The binder, an antibody Fv, covered a surface of endoribonuclease L-PSP made of a long loop near the N-terminus, one face of a helix bearing aromatic and acidic side chains, and the loop and strand that follow it. All structures and binding outcomes here were computational predictions, not experimental measurements.

Target: MKKISRNNPESMPKPVGNYSHITRVPKGAGLIVTSGQVGTDMNGEVPEQLNDQVANTFANMKKLLESEGLSHDSVIKVNIWATEEIDWDYFYTKWDEWFQGEYPSMTIAYISALGLPELKIEIELWCAEIE

Starting design: VH: QVQLVQSGAEVKKPGASVKVSCKASGYIFKAHWLNWVRQAPGQGLEWMGDIDPGQGNKQYDKKFQGRVTMTRDTSISTAYMELSRLRSDDTAVYYCAREVARIYYIQGFDVWGQGTTVTVSS VL: DIQMTQSPSFLSASVGDRVTITCRASQGISNNLAWYQQKPEKAPKRLIYAKFKDKSGVPSRFSGSGSGTEFTLTISSLQPEDFATYYCQQIYTDFLTFGQGTKLEIK

Computed backbone of the complex, before any changes:
């Protein structure tokens, strides 16, 4: 009864990616939101290539959620901003590996720039914590 | 590595039903919609419908609406297509096919099962 | 429903020839079309989707072109292993329809 549910209502068109049209959070769940995560490494350096930034961003998101005792099951919304066309085959290798078929709701936008000129992707997570 | 392995050939009488299975391996089963396509002898490919293995959502071509049921069992990574009230013109090879994980637009079917021959005869 | 019409239905050519197969959609589908190769007694194999070749290592002699309602598959130098039936498929709507096929025989 008290659990996060993810749905693609049959009244809606088929999703255009691996995500859920709707994520429902039960009443009383805690809300945890992250700052946008980027592709910096532990030395604060950003790789030049977008795919390397993608890999680092996923690694950073996983570490961040683990530090709060959260996992992919906790994620309800993912917001993605990119300054270059995403290599979706590569992106979905990381995405599918992490979510294992239990996909959050998701938004992607292409923008002209991020907070620093070398950044090519930034990902923000919204999570729910169930008692 | 990525495989779709289908159940064996079936011989049925008119009016019966057939259930074909499609077992997936080598990939995340819930990450790809599965489609069913048939091919009558000497004929072309005919799309029948699809299923989302994650949530169980289905779409059927109107030609088969009311006769076809597509299901899956995620615990064994297997999809099923059942066709009822069989007629002789349902004699065909039935394929399951994996839709490429959606990225922005539909990309067609990158992996196919070996096919299951269904013969409907009196 | 979007209907897909292939021409020719049957084509005979020699090794080394350049062959062209045409697929026409009953309405505009932008570049949302896939091409498949099917050898006798085998399942189809995807060659091209939209402008892209399948990652399985499709030979460079295969190319696709067109947009809107008219599309072509070209084999620039026909090889003996290209004997097969070729299908187009519209991938524009969720109700995916195939062309009737083009059987390619090698002289």
């Amino acid at each position: 009864m008290k659990k996060i549910s993810r749905n693609n209502p049959e009244s809606m068109p088929k999703p255009v990616g691996n995500y859920s049209h709707i994520t429902r959070v039960p009443k009383g769940a805690g809300l945890i939101v992250t700052s946008g995560q980027v592709g910096t490494d532990m030395n604060g350096e950003v790789p030049e290539q977008l795919n390397d930034q993608v890999a680092n961003t996923f690694a950073n998101m996983k570490k961040l959620l683990e530090s709060e005792g959260l996992s992919h099951d906790s994620v309800i919304k993912v917001n993605i901003w990119a300054t270059e066309e995403i290599d979706w085959d590569y992106f979905y290798t990381k995405w599918d590996e992490w979510f294992q078929g239990e996909y959050p709701s998701m938004t992607i936008a292409y923008i002209s720039a991020l907070g620093l000129p070398e950044l090519k992707i930034e990902i923000e997570l919204w999570c729910a914590e169930i008692e | 590595q990525v495989q779709l392995v289908q159940s064996g050939a079936e011989v049925k009488k008119p009016g019966a039903s057939v259930k074909v299975s499609c077992k997936a391996s080598g990939y995340i089963f819930k990450a790809h919609w599965l489609n069913w396509v048939r091919q009558a002898p000497g004929q072309g490919l005919e799309w029948m419908g699809d299923i989302d293995p994650g949530q169980g959502n289905k779409q059927y071509d109107k030609k088969f609406q009311g006769r076809v049921t597509m299901t899956r069992d995620t615990s064994i990574s297997t999809a099923y297509m059942e066709l009822s009230r069989l007629r002789s013109d349902d004699t065909a090879v039935y394929y399951c096919a994996r839709e490429v994980a959606r990225i922005y637009y539909i990309q067609g079917f990158d992996v196919w099962g070996q096919g299951t021959t269904v013969t409907v005869s009196s | 429903d979007i209907q897909m019409t292939q021409s020719p239905s049957f084509l005979s050519a020699s090794v080394g020839d350049r062959v062209t197969i045409t697929c026409r959609a009953s309405q505009g589908i932008s570049n949302n079309l896939a091409w498949y190769q099917q050898k006798p007694e085998k399942a189809p194999k995807r060659l091209i989707y939209a402008k892209f070749k399948d990652k399985s290592g499709v030979p460079s002699r295969f190319s696709g072109s067109g947009s809107g309602t008219e599309f072509t598959l070209t084999i620039s130098s026909l090889q003996p292993e290209d004997f097969a039936t070729y299908y187009c498929q519209q991938i524009y709507t969720d109700f995916l329809t195939f062309g009737q096929g083009t059987k390619l025989e090698i002289k």

Binder residues carry H: or L: for the heavy or light chain, each numbered sequentially, and target residues have no prefix. Each candidate was compared with its parent, the best design up to that point.

## Candidate 1: H:31

The edit was A to H at position H:31 in CDR-H1, where the alanine backbone hydrogen-bonded to N18. Predicted binding was greatly reduced. The binder could no longer be placed reliably, perhaps because this spot had no room for a ring.

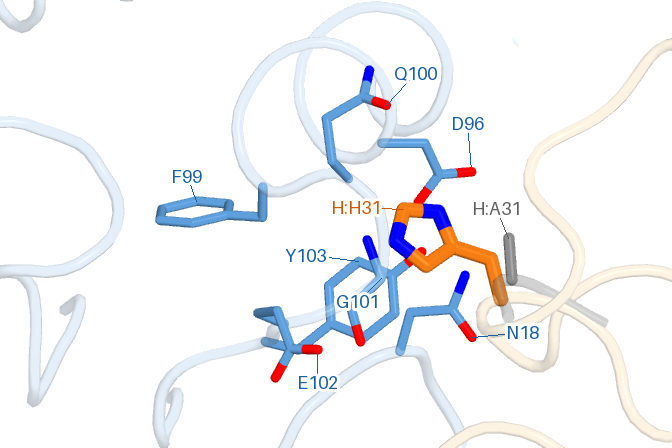
A to H at H:31, overlaid on the parent's pose near N18 and E102, with the old side chain gray, the new one orange and target residues blue. Each close-up shows one of several predicted models, with close polar atoms joined by dashes; the text goes by what most predictions agree on, which may be fewer bonds.

## Candidate 2: H:54 and H:104

G to S at position H:54 in CDR-H2 came with Y to Q at H:104 in CDR-H3. The glycine had no consistent contact, and the tyrosine only grazed Y110. Predicted binding improved, making this the parent. The serine hydrogen-bonded to the G101 backbone and the glutamine brushed V16, although H:I103 lost its backbone bond to V16. The added hydroxyl plausibly helped, but neither edit was isolated.

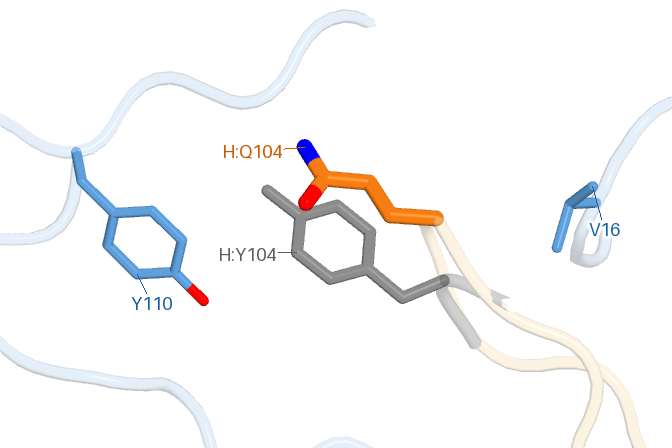
Y to Q at H:104, with V16 and Y110.

## Candidate 3: H:50

D to S at position H:50 replaced a CDR-H2 aspartate that formed a salt bridge with K14. Predicted binding was essentially unchanged, and the parent stayed. Serine hardly reached K14, but H:E99 also paired with that lysine and may have sufficed.

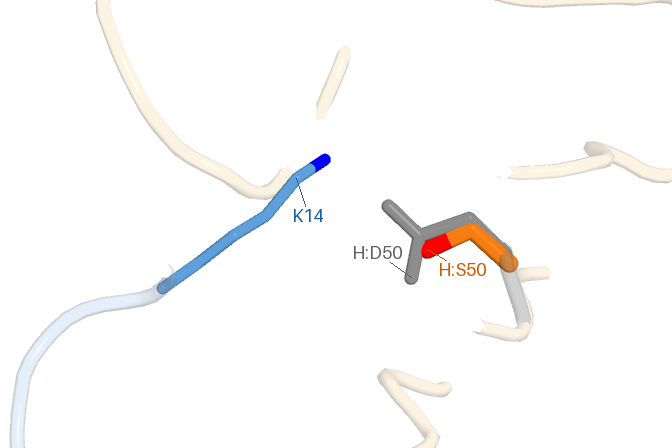
D to S at H:50, beside K14.

## Candidate 4: H:102 and H:103

This candidate combined R to H at position H:102 with I to V at H:103. Both CDR-H3 residues lay against W88 and Y92 on the helix; the arginine also paired with D89, and the isoleucine touched Y19 and M106. Predicted binding was reduced. Histidine hydrogen-bonded to D89 and the G17 backbone, but the salt bridge and the packing against Y19 and Y92 were gone. The shorter side chains probably covered this patch less well.

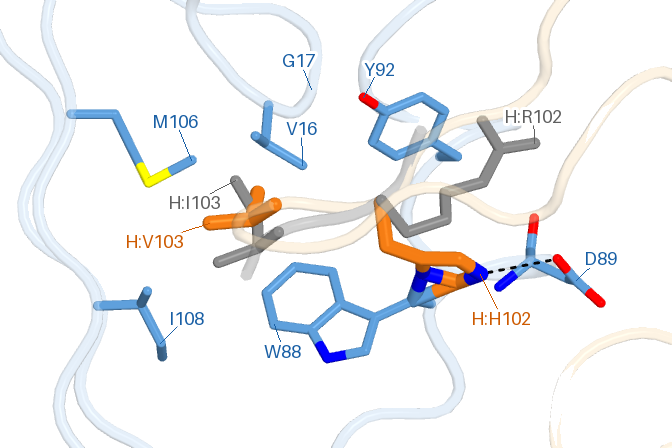
R to H at H:102 and I to V at H:103, near W88, D89 and Y92.

## Candidate 5: H:103

I to Y at position H:103 changed only the residue lying among Y19, W88, Y92 and M106. Predicted binding improved, and the edit was carried forward. Tyrosine packed against W88, M106 and I108, and its backbone bonded to Y92. Nearby, H:Q104 gained hydrogen bonds to Y19 and the V16 backbone, and H:I106 met V16, suggesting that the whole loop sat better.

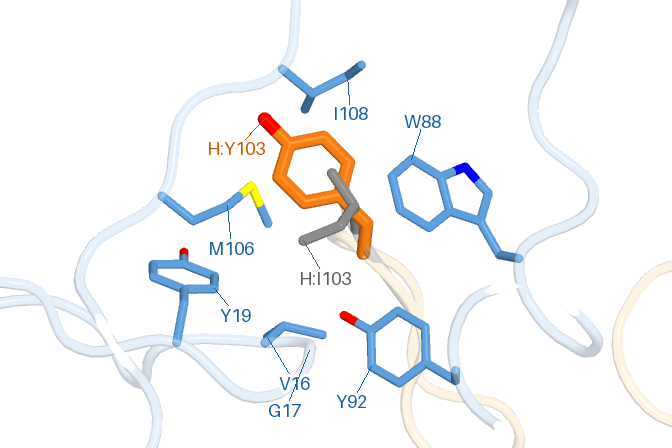
I to Y at H:103, among W88, Y92, M106 and I108.

## Candidate 6: H:99 and H:103

E to M at position H:99 replaced a salt-bridge partner of K14, while Y to D at H:103 replaced the ring against W88, M106 and I108. Together they sharply reduced predicted binding. Methionine still touched K14, and aspartate hydrogen-bonded to W88 but let go of M106 and I108. Losing a charge pair and putting an acid on a hydrophobic patch could both have been costly.

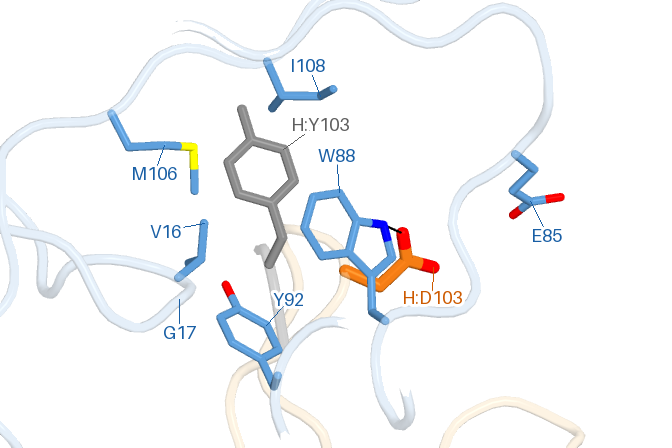
Y to D at H:103, with W88, M106 and I108.

## Candidate 7: H:52, H:54 and H:59

CDR-H2 took D to S at position H:52, S to H at H:54 and Q to D at H:59. The old residues respectively grazed N8, bonded to the G101 backbone and brushed K14. Predicted binding was much reduced. Histidine bonded to E102 instead, H:S52 had no stable partner, and H:Q55 lost its hydrogen bond to S20. The loop's polar network may have slipped out of alignment.

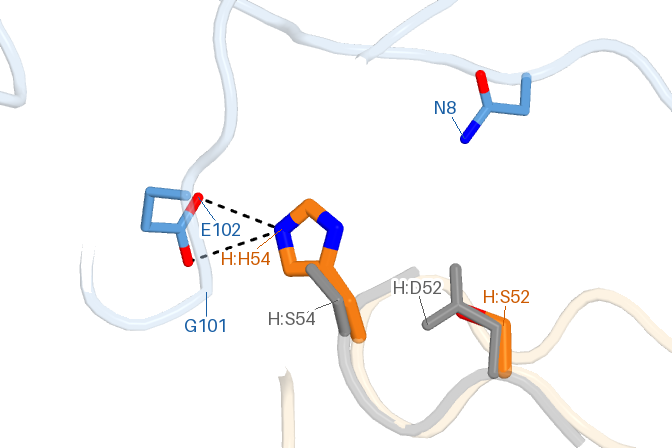
S to H at H:54 and D to S at H:52, with N8, G101 and E102.

## Candidate 8: H:52, H:101 and H:106

D to S at position H:52 recurred, with A to G at H:101 and I to K at H:106. The aspartate had grazed N8, the alanine had skimmed V16, G17 and Y92, and the isoleucine had rested on V16. A large reduction in predicted binding followed. None of the replacements held a contact, and H:Q104 lost its bonds to V16 and Y19. Removing nonpolar cover from V16 may have loosened CDR-H3.

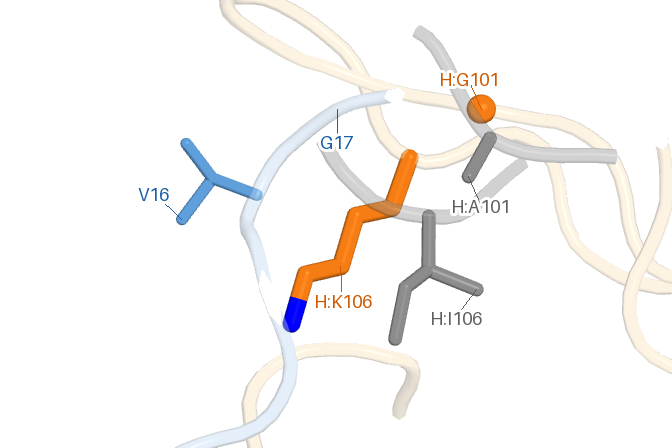
A to G at H:101 and I to K at H:106, near V16 and G17.

## Candidate 9: H:30, H:33 and H:101

The edits were K to Y at position H:30, W to Y at H:33 and A to T at H:101. The lysine had touched G101 and paired with E102, the tryptophan had lain against K14, and the alanine had skimmed V16, G17 and Y92. Predicted binding was strongly reduced. The new residues packed against G101, K14 and V16 respectively, but the E102 salt bridge went, as did H:Q104's bond to Y19. Packing apparently could not replace those interactions.

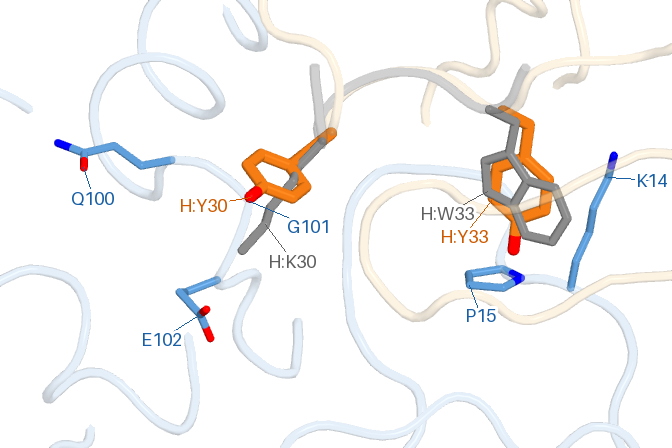
K to Y at H:30 and W to Y at H:33, with K14, G101 and E102.

## Candidate 10: H:54 and H:106

S to T at position H:54 and I to T at H:106 altered the partners of the G101 backbone and V16. Predicted binding was reduced by a wide margin. Each threonine made only glancing contact, and H:Q55 and H:Q104 lost hydrogen bonds. Branching may have misdirected the hydroxyl at H:54, while H:T106 was probably too short to cover V16.

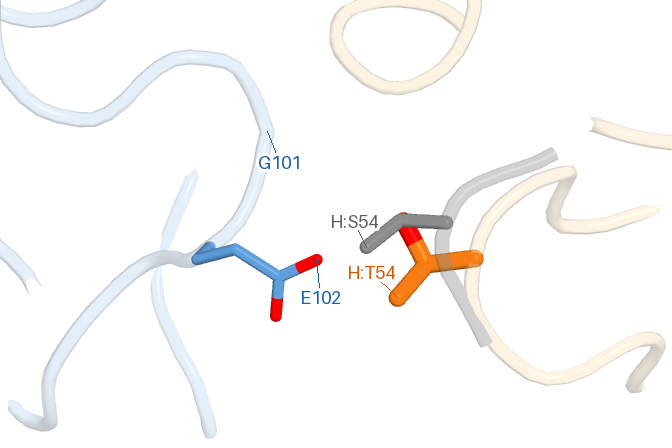
S to T at H:54, beside G101 and E102.

## Candidate 11: H:104

Q to Y at position H:104 restored the starting residue where glutamine had hydrogen-bonded to Y19 and, backbone to backbone, to V16. This reduced predicted binding. Only the backbone bond survived, so in this version of the loop the ring seemingly offered nothing in exchange for the Y19 bond.

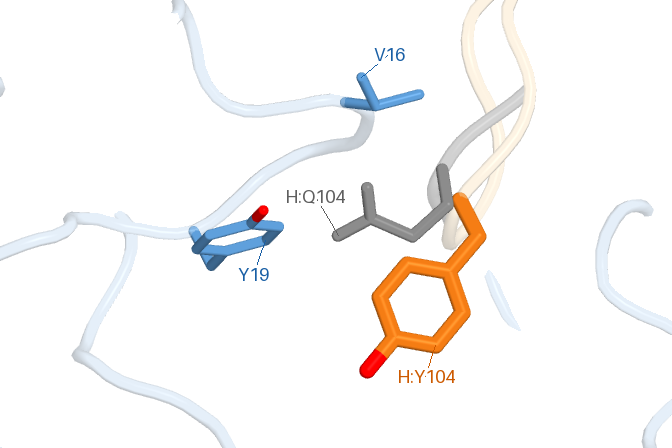
Q to Y at H:104, with V16 and Y19.

## Candidate 12: H:50 and L:49

D to K at position H:50 reversed a charge paired with K14, and Y to G at L:49 removed a framework ring that grazed D89. Predicted binding was severely reduced, and no dependable pose emerged. Since serine had been tolerated at H:50, repulsion from K14 was a likelier cause than the missing salt bridge, though the framework glycine may also have mattered.

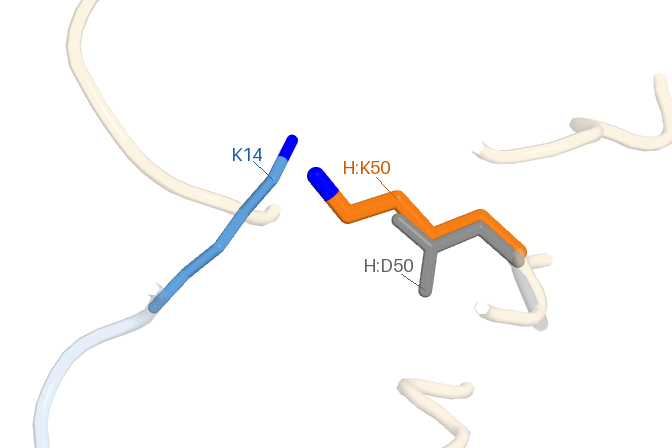
D to K at H:50, beside K14.

## Candidate 13: H:30

K to T at position H:30 shortened the residue that touched G101 and paired with E102. Predicted binding was reduced. Threonine kept the G101 contact but not the salt bridge, and H:Q55 lost its bond to S20. The positive charge probably mattered here.

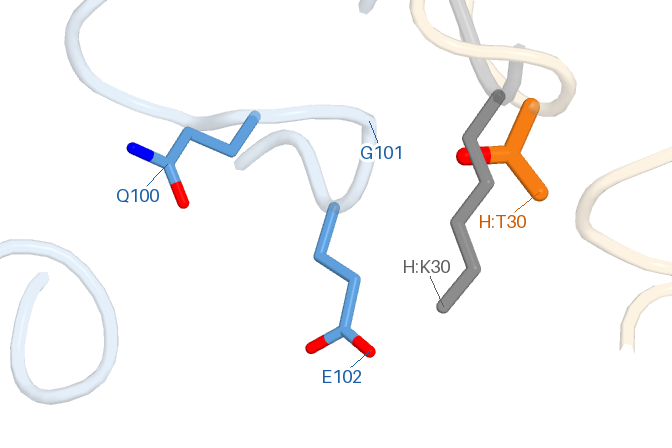
K to T at H:30, with Q100, G101 and E102.

## Candidate 14: H:103, H:104 and H:106

CDR-H3 took Y to P at position H:103, Q to Y at H:104 and I to R at H:106. The tyrosine had contacted W88, Y92, M106 and I108, the glutamine V16 and Y19, and the isoleucine V16. Predicted binding improved, and all three edits were kept.

Proline packed against W88, Y92 and M106, with a backbone bond to W88. H:Y104 now lay against Y19 and I108, and arginine covered V16. In addition, H:A101 met V16, H:Y105 met W88 and H:Q107 bonded to D89. Proline's constrained backbone may have reshaped the loop to suit a tyrosine that was unfavorable alone, though the edits' contributions could not be separated.

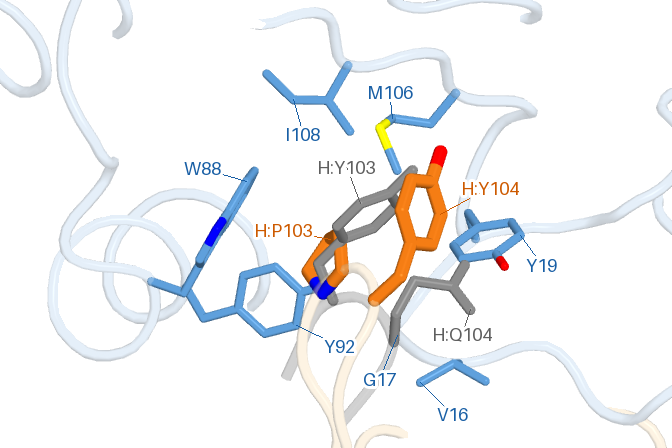
Y to P at H:103 and Q to Y at H:104, among Y19, W88, Y92, M106 and I108.

## What the predictions favored

Candidate 14 was the best overall, with a confidently modelled interface and greatly improved predicted binding over the start. Its net differences were H:S54, H:P103 and H:R106.

Final design: VH: QVQLVQSGAEVKKPGASVKVSCKASGYIFKAHWLNWVRQAPGQGLEWMGDIDPSQGNKQYDKKFQGRVTMTRDTSISTAYMELSRLRSDDTAVYYCAREVARPYYRQGFDVWGQGTTVTVSS VL: DIQMTQSPSFLSASVGDRVTITCRASQGISNNLAWYQQKPEKAPKRLIYAKFKDKSGVPSRFSGSGSGTEFTLTISSLQPEDFATYYCQQIYTDFLTFGQGTKLEIK

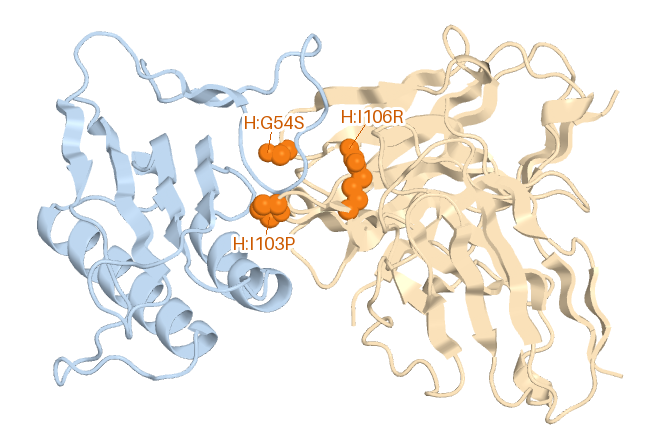
The final complex, with the target pale blue, the binder pale orange and side chains that differ from the start as orange spheres.

The predictions favored broad CDR-H3 coverage of V16, Y19, W88, Y92, M106 and I108. That meant tyrosine or proline at H:103, with a neighbor to match: H:Q104 beside tyrosine, or H:Y104 with proline and H:R106. At H:106, isoleucine and arginine each covered V16 in their own loop settings, whereas lysine and threonine did not.

Around that patch, the best designs paired H:K30 with E102, H:R102 and L:K55 with D89, and H:E99 with K14, where the second acid, H:D50, was dispensable. They also kept small residues at H:A31 and H:S54, hydrogen-bonded to N18 and G101.

The predictions argued against bulk at H:31 and loss of the charge at H:30. Less directly, from combined edits, they also disfavored a positive charge facing K14, an acid at H:103, and residues larger than serine at H:54.